An asparagine in a loop of 3-hydroxybutyryl-CoA dehydrogenase marks the site studied here, a polar side chain set among a proline, valines and a methionine. The binder is a 73-residue miniprotein that meets this target mainly through its second and third helices. All structures and outcomes described here are model predictions, not experimental findings.

The target sequence is: MNGFSPRVAVIGAGTMGHGIAYVAAVAGCEVRITDARRAALPQALDKIEALLLGGVKRGKLAADEHAAVRKRISAEPQLREAVADVDIVVEAIVEDLALKQRLFAEVERAAPPGALLASNTSSLSIGQIAAGLTEPGRLVGMHFFNPVVVMKLVEVVTHGRESGPAAERAVEFARRLGKEPIVVRDSPGFASSRLGVVLGLEAMRMLEQDVASAEDIDKAMELGYNHPMAIADYLHATLGKPQYEPPKILREKVKKGELGKKSGKGFYTWSD

The starting design, and first lead, is: MKFYFKFLILYVKFNFGGGGMSDEDEDEYDKTVEKLMDIFDDDDELVKFINKVKREVIKLFKNGDIEEFLKLA

The two are predicted to dock like this:
Amino acid sequence: MNGFSPRVAVIGAGTMGHGIAYVAAVAGCEVRITDARRAALPQALDKIEALLLGGVKRGKLAADEHAAVRKRISAEPQLREAVADVDIVVEAIVEDLALKQRLFAEVERAAPPGALLASNTSSLSIGQIAAGLTEPGRLVGMHFFNPVVVMKLVEVVTHGRESGPAAERAVEFARRLGKEPIVVRDSPGFASSRLGVVLGLEAMRMLEQDVASAEDIDKAMELGYNHPMAIADYLHATLGKPQYEPPKILREKVKKGELGKKSGKGFYTWSD
Amino acid sequence: MKFYFKFLILYVKFNFGGGGMSDEDEDEYDKTVEKLMDIFDDDDELVKFINKVKREVIKLFKNGDIEEFLKLA
């Protein structure tokens, strides 16, 4: 791959898919975008053109680079043709497990046997998506964050030891795209959503313990939270550690229906 | 009710609207992101803004306010 322009198929031409296609093409990849909805492809190309024009306007892209990037992107309505002769397939279709399973079964048959298979899913188990494949180790998660052009994080999600080599390739690809990959195991919430939940529950505990006002806790989270934390303790907490169970005050308020700001009895009535 | 609330509404629809984001809403979301990139010359400041919106969505979800918020939108 070094000194070589990767050939990338992007399946799904919605907001995430055209964003992924854009950043890959800016990075020098040859990109084919496909979608079962015929109208989605011209719309995605129009949105990619808007991103290119905006990049030129904001001085992020040279005008002659615009034409070069655009030439690296093509729409291919036929899935088999879109994934033929590519190095990497990135799937960004609707969050439907059965549909993704059927899709990846077809992709496995149509793409070169050495192609990396990646799903952008944020919520589905990577292992379940891979379950029916002949070579499930070829599939990893590559969870890009919306808006793709701006957000640096990519979660590379493994679902077993056999997906380790594919994960290494996915890390290299994400770095080529100018992203900052992290490697996580397939589990609910991967890393960032899972860490966000833990931080939110801890903030509620801080309110319960009268550590600071709700406003000051929100400010601390906004200004002080810069990097994802390791997720090892979240797995430990999810497996039954009491400190990560919802605090009693939350359970009591859910039972009593006291969760609205308007009720005057929710969390923010405790800020001074 | 400038770009913050417009973006928040669209962000909630994108992430929590069920099967519900129309082609028109998706187009509006993409255009709003373009405008945000024009407003925030510094990508780090844009990321901070987006993270603030994400935190607000988390609060709505935890408080059970998502459905009520979508009714008002």

Relative to this lead, the first trial, D27P, D30E, M37L and N63M, gives a poorer predicted binder. Binder Asp27 and Asp30 originally pair with the target's Lys47. Proline removes one of these charges and may distort the second helix, but the variant cannot be placed reliably, so its contacts are unknown.

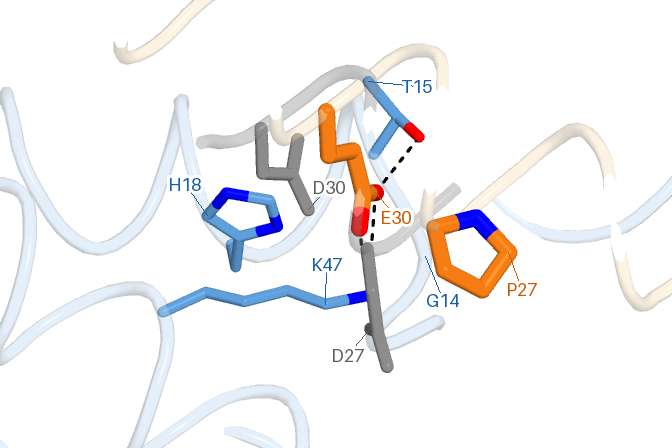
D27P and D30E beside target Thr15, His18 and Lys47, with old side chains gray, new ones orange and target residues blue. Here and below, any dashes link polar atoms that lie close in one sampled model; a bond that most other predictions lack is treated as absent in the text.

With E34L and K62I in the second trial, predicted binding improves greatly. Binder Leu34 gives up the glutamate's salt bridge to target Arg58 and rests against Ala50 and Leu51. In the third helix, Ile62 covers the target's Gly200, Leu201 and Met204, where lysine meets only the methionine. Both replacements plausibly suit these nonpolar patches, although the binder also shifts and their contributions cannot be separated. This variant becomes the current lead.

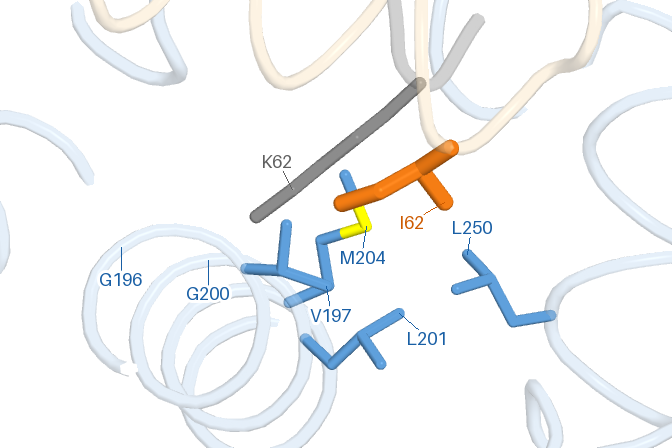
K62I beside target Gly200, Leu201 and Met204.

Consider next D30E, I58V and N63Y, which greatly worsen computed binding. Binder Glu30 keeps the hydrogen bond to target Thr15 but loses the salt bridge to Lys47, while the smaller Val58 leaves the target's Gly196. A new contact between binder Tyr63 and target Met204 apparently does not compensate.

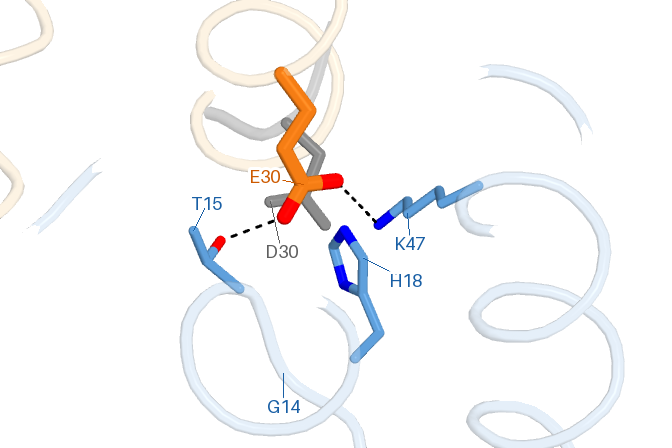
D30E beside target Thr15, His18 and Lys47.

Taken as a whole, the N15Q and M37D variant is expected to bind far less tightly than the current lead. Binder Gln15 loses a marginal contact with target Asn146. Binder Asp37 forms salt bridges to the target's Arg58 and Lys60, but abandons the methionine's contact with Leu51 and its backbone hydrogen bond to Arg58. Charge pairing seems a poor substitute for nonpolar packing here.

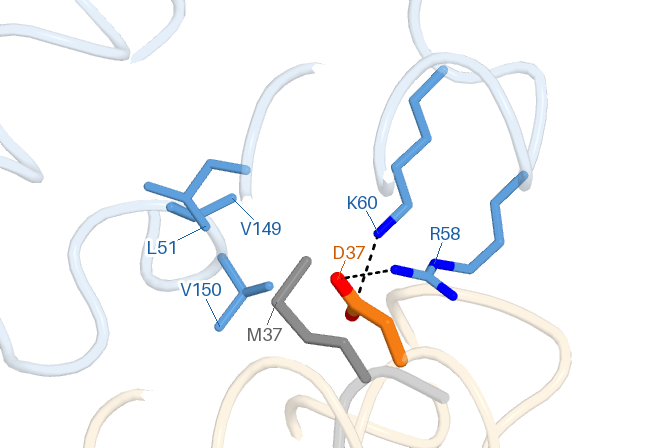
M37D beside target Leu51, Arg58 and Lys60.

Against the current lead, Y11R, Y29S, R55Y and N63M make a much poorer modelled binder. The first two replacements largely withdraw the binder from target Asn146, and the third removes salt bridges to the target's Asp218 and Glu222. Binder Met63 reaches target Ala203, probably a small return for these losses.

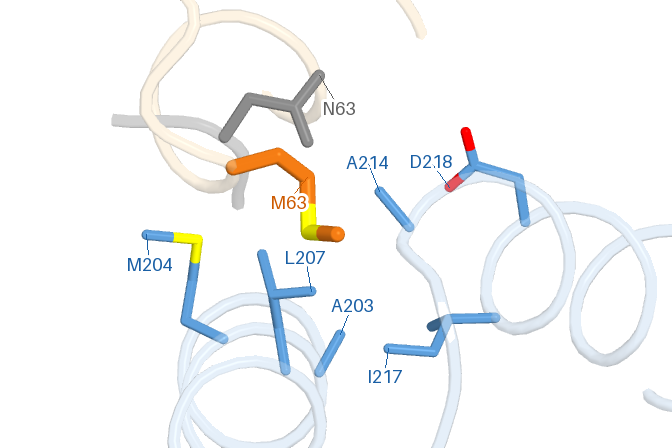
N63M near target Ala203 and Met204, with the old binder laid onto the new pose.

For Y29F, K52P and K59F, predicted binding deteriorates sharply. Binder Phe29 exchanges a hydrogen bond to target Asn146 for packing, and binder Phe59 finds target Met221. Pro52 lies within the binder's third helix, where its missing amide hydrogen may disturb the backbone. Consistent with this, the binder moves and its Phe61 leaves target Val197.

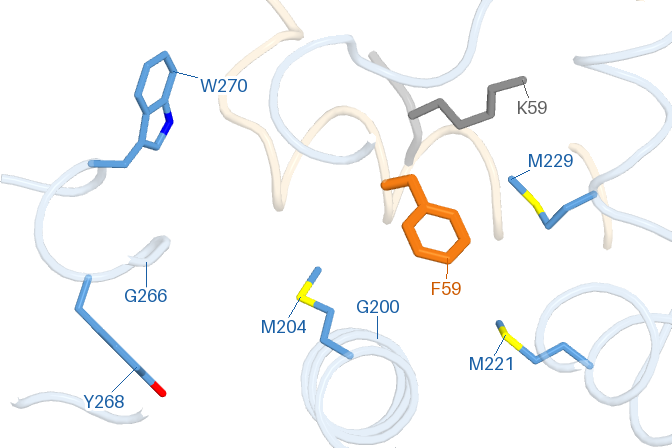
K59F near target Met204, Met221 and Trp270.

The seventh trial combines F14Q, Y29F and D43P, which improve computed binding. Binder Phe29, lacking the hydroxyl that bonds to target Asn146, lies against Thr15, Asn146 and Pro147. Binder Gln14 sheds most of the former ring's contacts, and Pro43 gives up salt bridges to target Arg58 and Lys60. As the binder resettles, however, its Met37 and Ile50 both reach target Val150. Closer nonpolar packing along this loop may explain the gain, and all three replacements pass into the current lead.

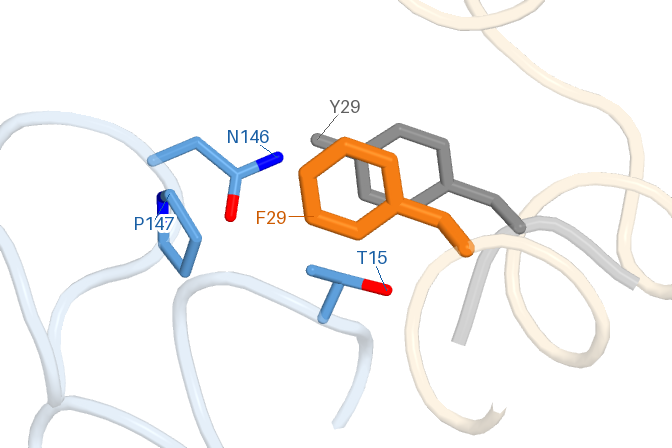
Y29F beside target Thr15, Asn146 and Pro147.

The Y11Q, E26H and M37Y variant is predicted to bind far less tightly than this new lead. The replaced Tyr11 and Glu26 hydrogen-bond to the target backbone at Asn146 and Thr15 respectively, and binder Met37 fits against target Arg58, Val149 and Val150. No dependable arrangement emerges for the variant, leaving the cause unresolved.

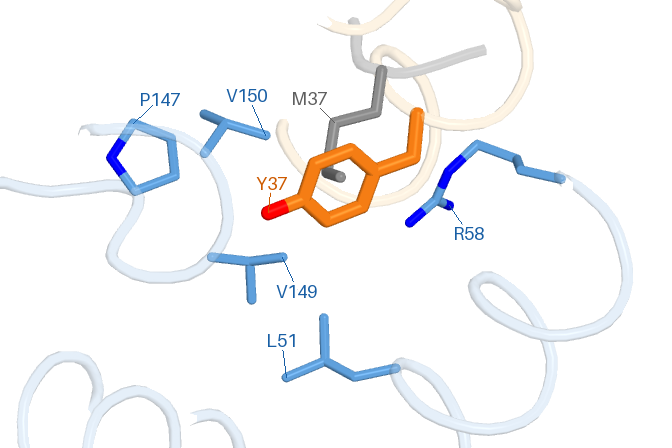
M37Y beside target Arg58, Val149 and Val150.

Relative to the current lead, Q14Y and D30Q yield a poorer predicted binder. Binder Tyr14 gains packing against target Met16 and Asn146. The neutral Gln30 bonds to the backbone of target Lys47, but loses both the salt bridge and the hydrogen bond to Thr15. Binder Glu26 also leaves that threonine, suggesting that these polar contacts depend on one another.

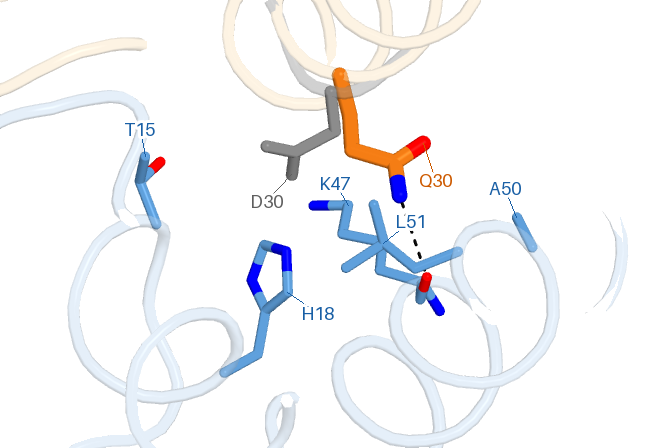
D30Q beside target Thr15 and Lys47.

With Q14L, M37Q and I50V, modelled binding deteriorates greatly. Binder Leu14 settles on target Asn146, but the polar Gln37 loses the target's Val149 and Val150, and the shortened Val50 no longer reaches Val150 either. Uncovering these valines is a likely cost.

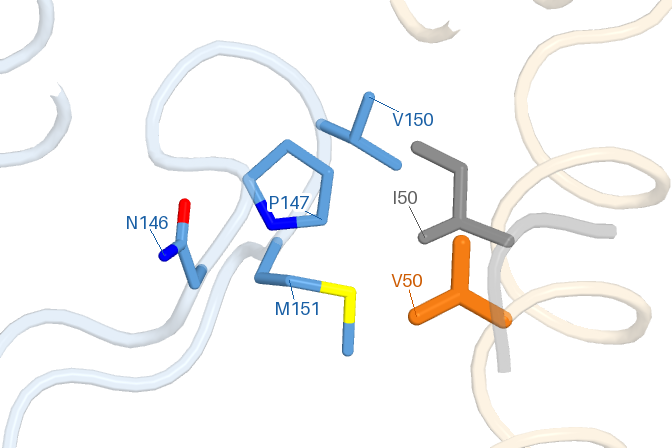
I50V beside target Pro147, Val150 and Met151.

Consider D27N with M37Q, a pair that greatly worsens predicted binding. Binder Asn27 reduces the salt bridge with target Lys47 to a hydrogen bond, and Gln37 again keeps only the target's Arg58. The recurrence points to a need for methionine's nonpolar side chain, though neither trial isolates it.

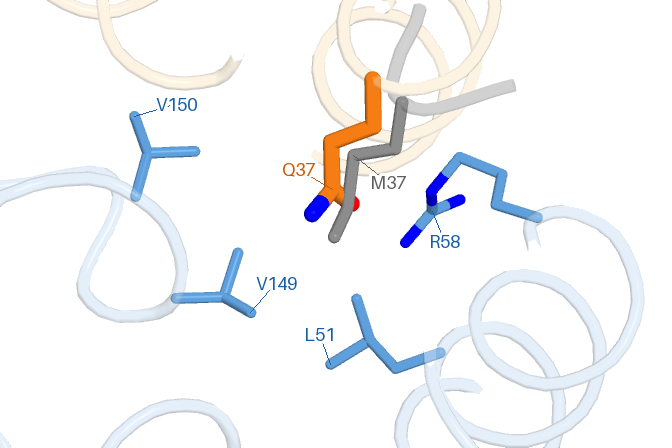
M37Q beside target Arg58, Val149 and Val150.

Taken together, M21S, I50V and I62L are expected to leave the binder far less tightly bound than the current lead. Ser21, in a binder loop, loses a glancing contact with target Asn146, and Val50 again falls short of target Val150. Binder Leu62 keeps the isoleucine's partners, so the loss may owe more to the shorter valine or to a shift that parts binder Glu26 from target Thr15.

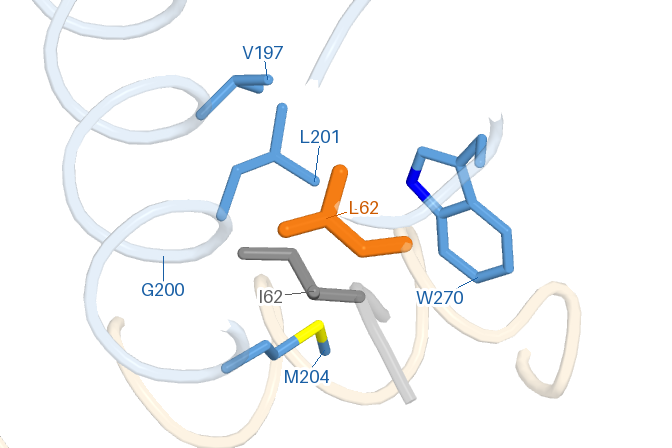
I62L beside target Val197, Gly200, Leu201 and Met204.

Compared with the current lead, Y11F, D30A, D38E and K59R make a much poorer computed binder. Each replacement removes polar contacts with the target: Phe11 cannot bond to the Asn146 backbone, Ala30 loses the bonds to Thr15 and Lys47, Glu38 keeps Lys57 but not Arg58, and Arg59 leaves Asp218. Conserving a charge evidently need not conserve its salt bridge.

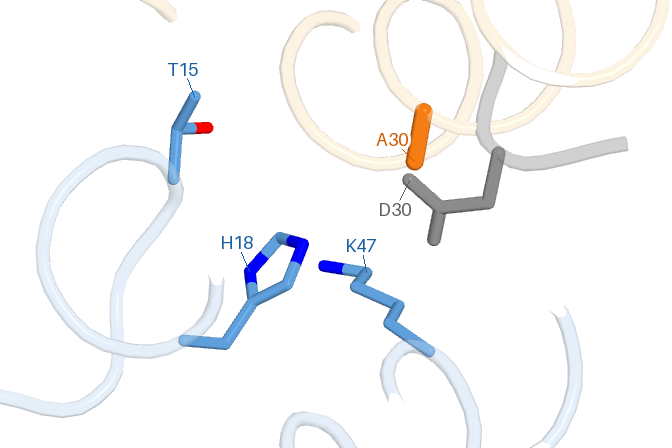
D30A beside target Thr15, His18 and Lys47.

For D27V, L34T and I62Y, predicted binding falls steeply. Binder Val27 cannot pair with target Lys47, and the small, polar Thr34 leaves the target's Ala50 and Leu51. Binder Tyr62 bonds to the backbone of target Val197 and reaches Trp270, but its bulk may contribute to a displacement that breaks the hydrogen bonds to target Thr15.

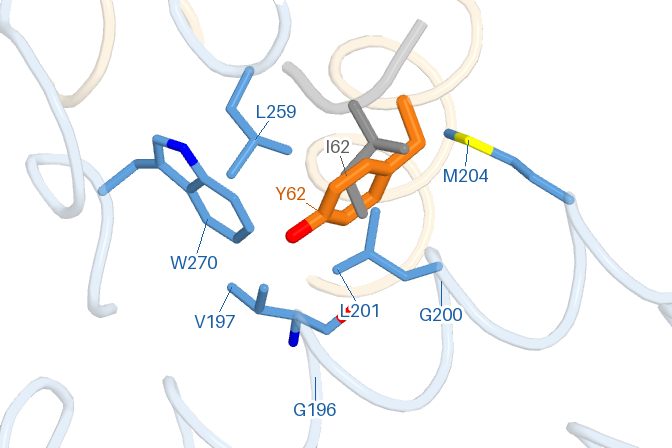
I62Y beside target Val197, Leu201, Met204 and Trp270.

The fifteenth trial introduces Y11F, M37Q, K59E and I62E, which greatly worsen modelled binding. The variant's placement is uncertain, so only the lead's contacts offer clues. Binder Glu59 would face the like-charged target Asp218, and Glu62 would bring a charge onto the target's nonpolar patch around Leu201.

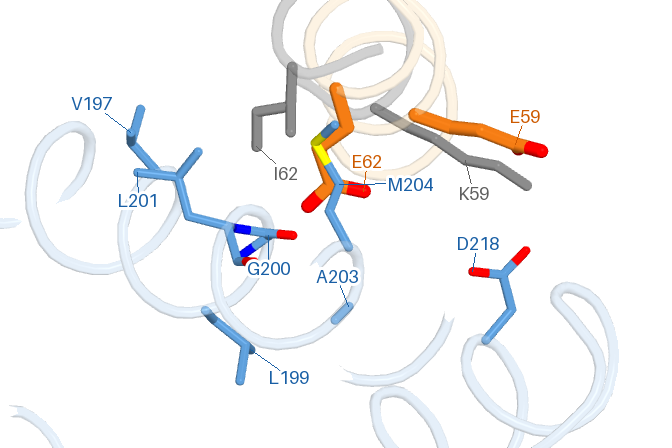
I62E and K59E near target Leu201, Met204 and Asp218, with the variant laid onto the earlier design's pose.

As a whole, the K2S, N15D, T32L and N63A variant is predicted to bind more tightly than the current lead, and succeeds it. The first three positions make no lasting contact before or after, and binder Ala63 only brushes target Met204, as the asparagine does. Binder Gln14 gains a hydrogen bond to target Asn146, but the contacts otherwise leave the improvement unexplained.

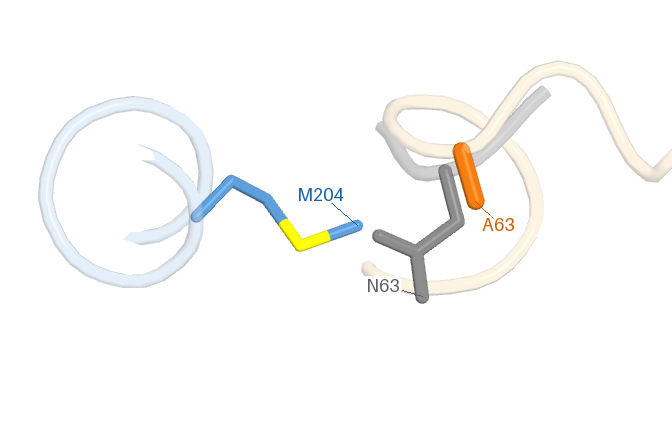
N63A beside target Met204.

Relative to that lead, D23E and F29V give a much poorer predicted binder. Binder Glu23 preserves the salt bridge to target Arg37, whereas Val29 merely grazes the target's Thr15 and Asn146 and loses Pro147. The missing aromatic ring is the likelier cause.

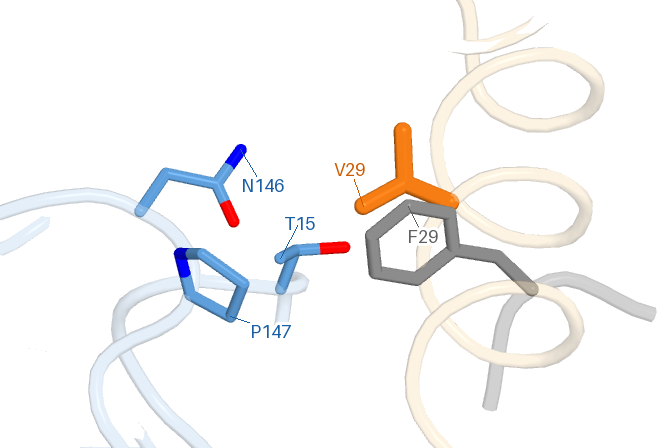
F29V beside target Thr15, Asn146 and Pro147.

The best design is therefore that of the sixteenth trial, which carries K2S, F14Q, N15D, Y29F, T32L, E34L, D43P, K62I and N63A and is predicted to bind far better than the starting design.

Its sequence is: MSFYFKFLILYVKQDFGGGGMSDEDEDEFDKLVLKLMDIFDDPDELVKFINKVKREVIKLFIAGDIEEFLKLA

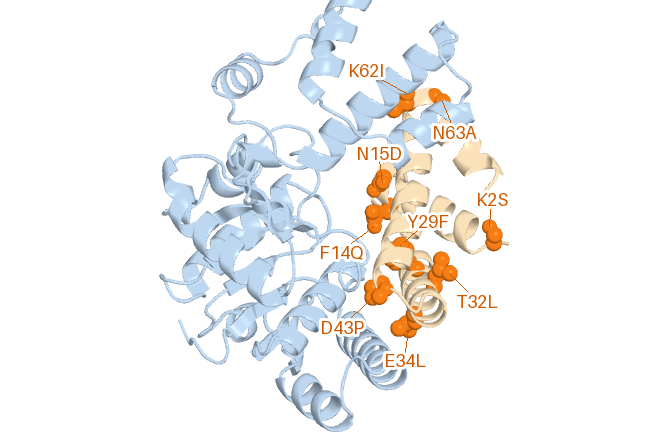
The final complex, with the target pale blue, the binder pale orange and side chains that differ from the start as orange spheres.

Although no replacement is tested alone, the predictions favor a binder that covers the target's nonpolar patches with well-fitted hydrophobic side chains. Binder Phe29, Met37 and Ile50 cover the target loop from Asn146 to Met151, Leu34 meets the target's Ala50 and Leu51, and Ile62 lies over the target helix at Gly200. Around these, the favored binder directs the acids Glu26, Asp27 and Asp30 toward target Thr15 and Lys47, and Asp38 toward target Lys57 and Arg58. It also offers hydrogen bonds from Tyr11 and Gln14 to target Asn146, and the bases Arg55 and Lys59 to target Glu222 and Asp218. The predictions disfavor variants that lengthen or neutralize the binder's Asp30, shrink its Phe29 or Ile50, or put polar groups at its positions 34, 37 or 62. They likewise disfavor those with proline at binder position 27 or 52, while accepting one at 43.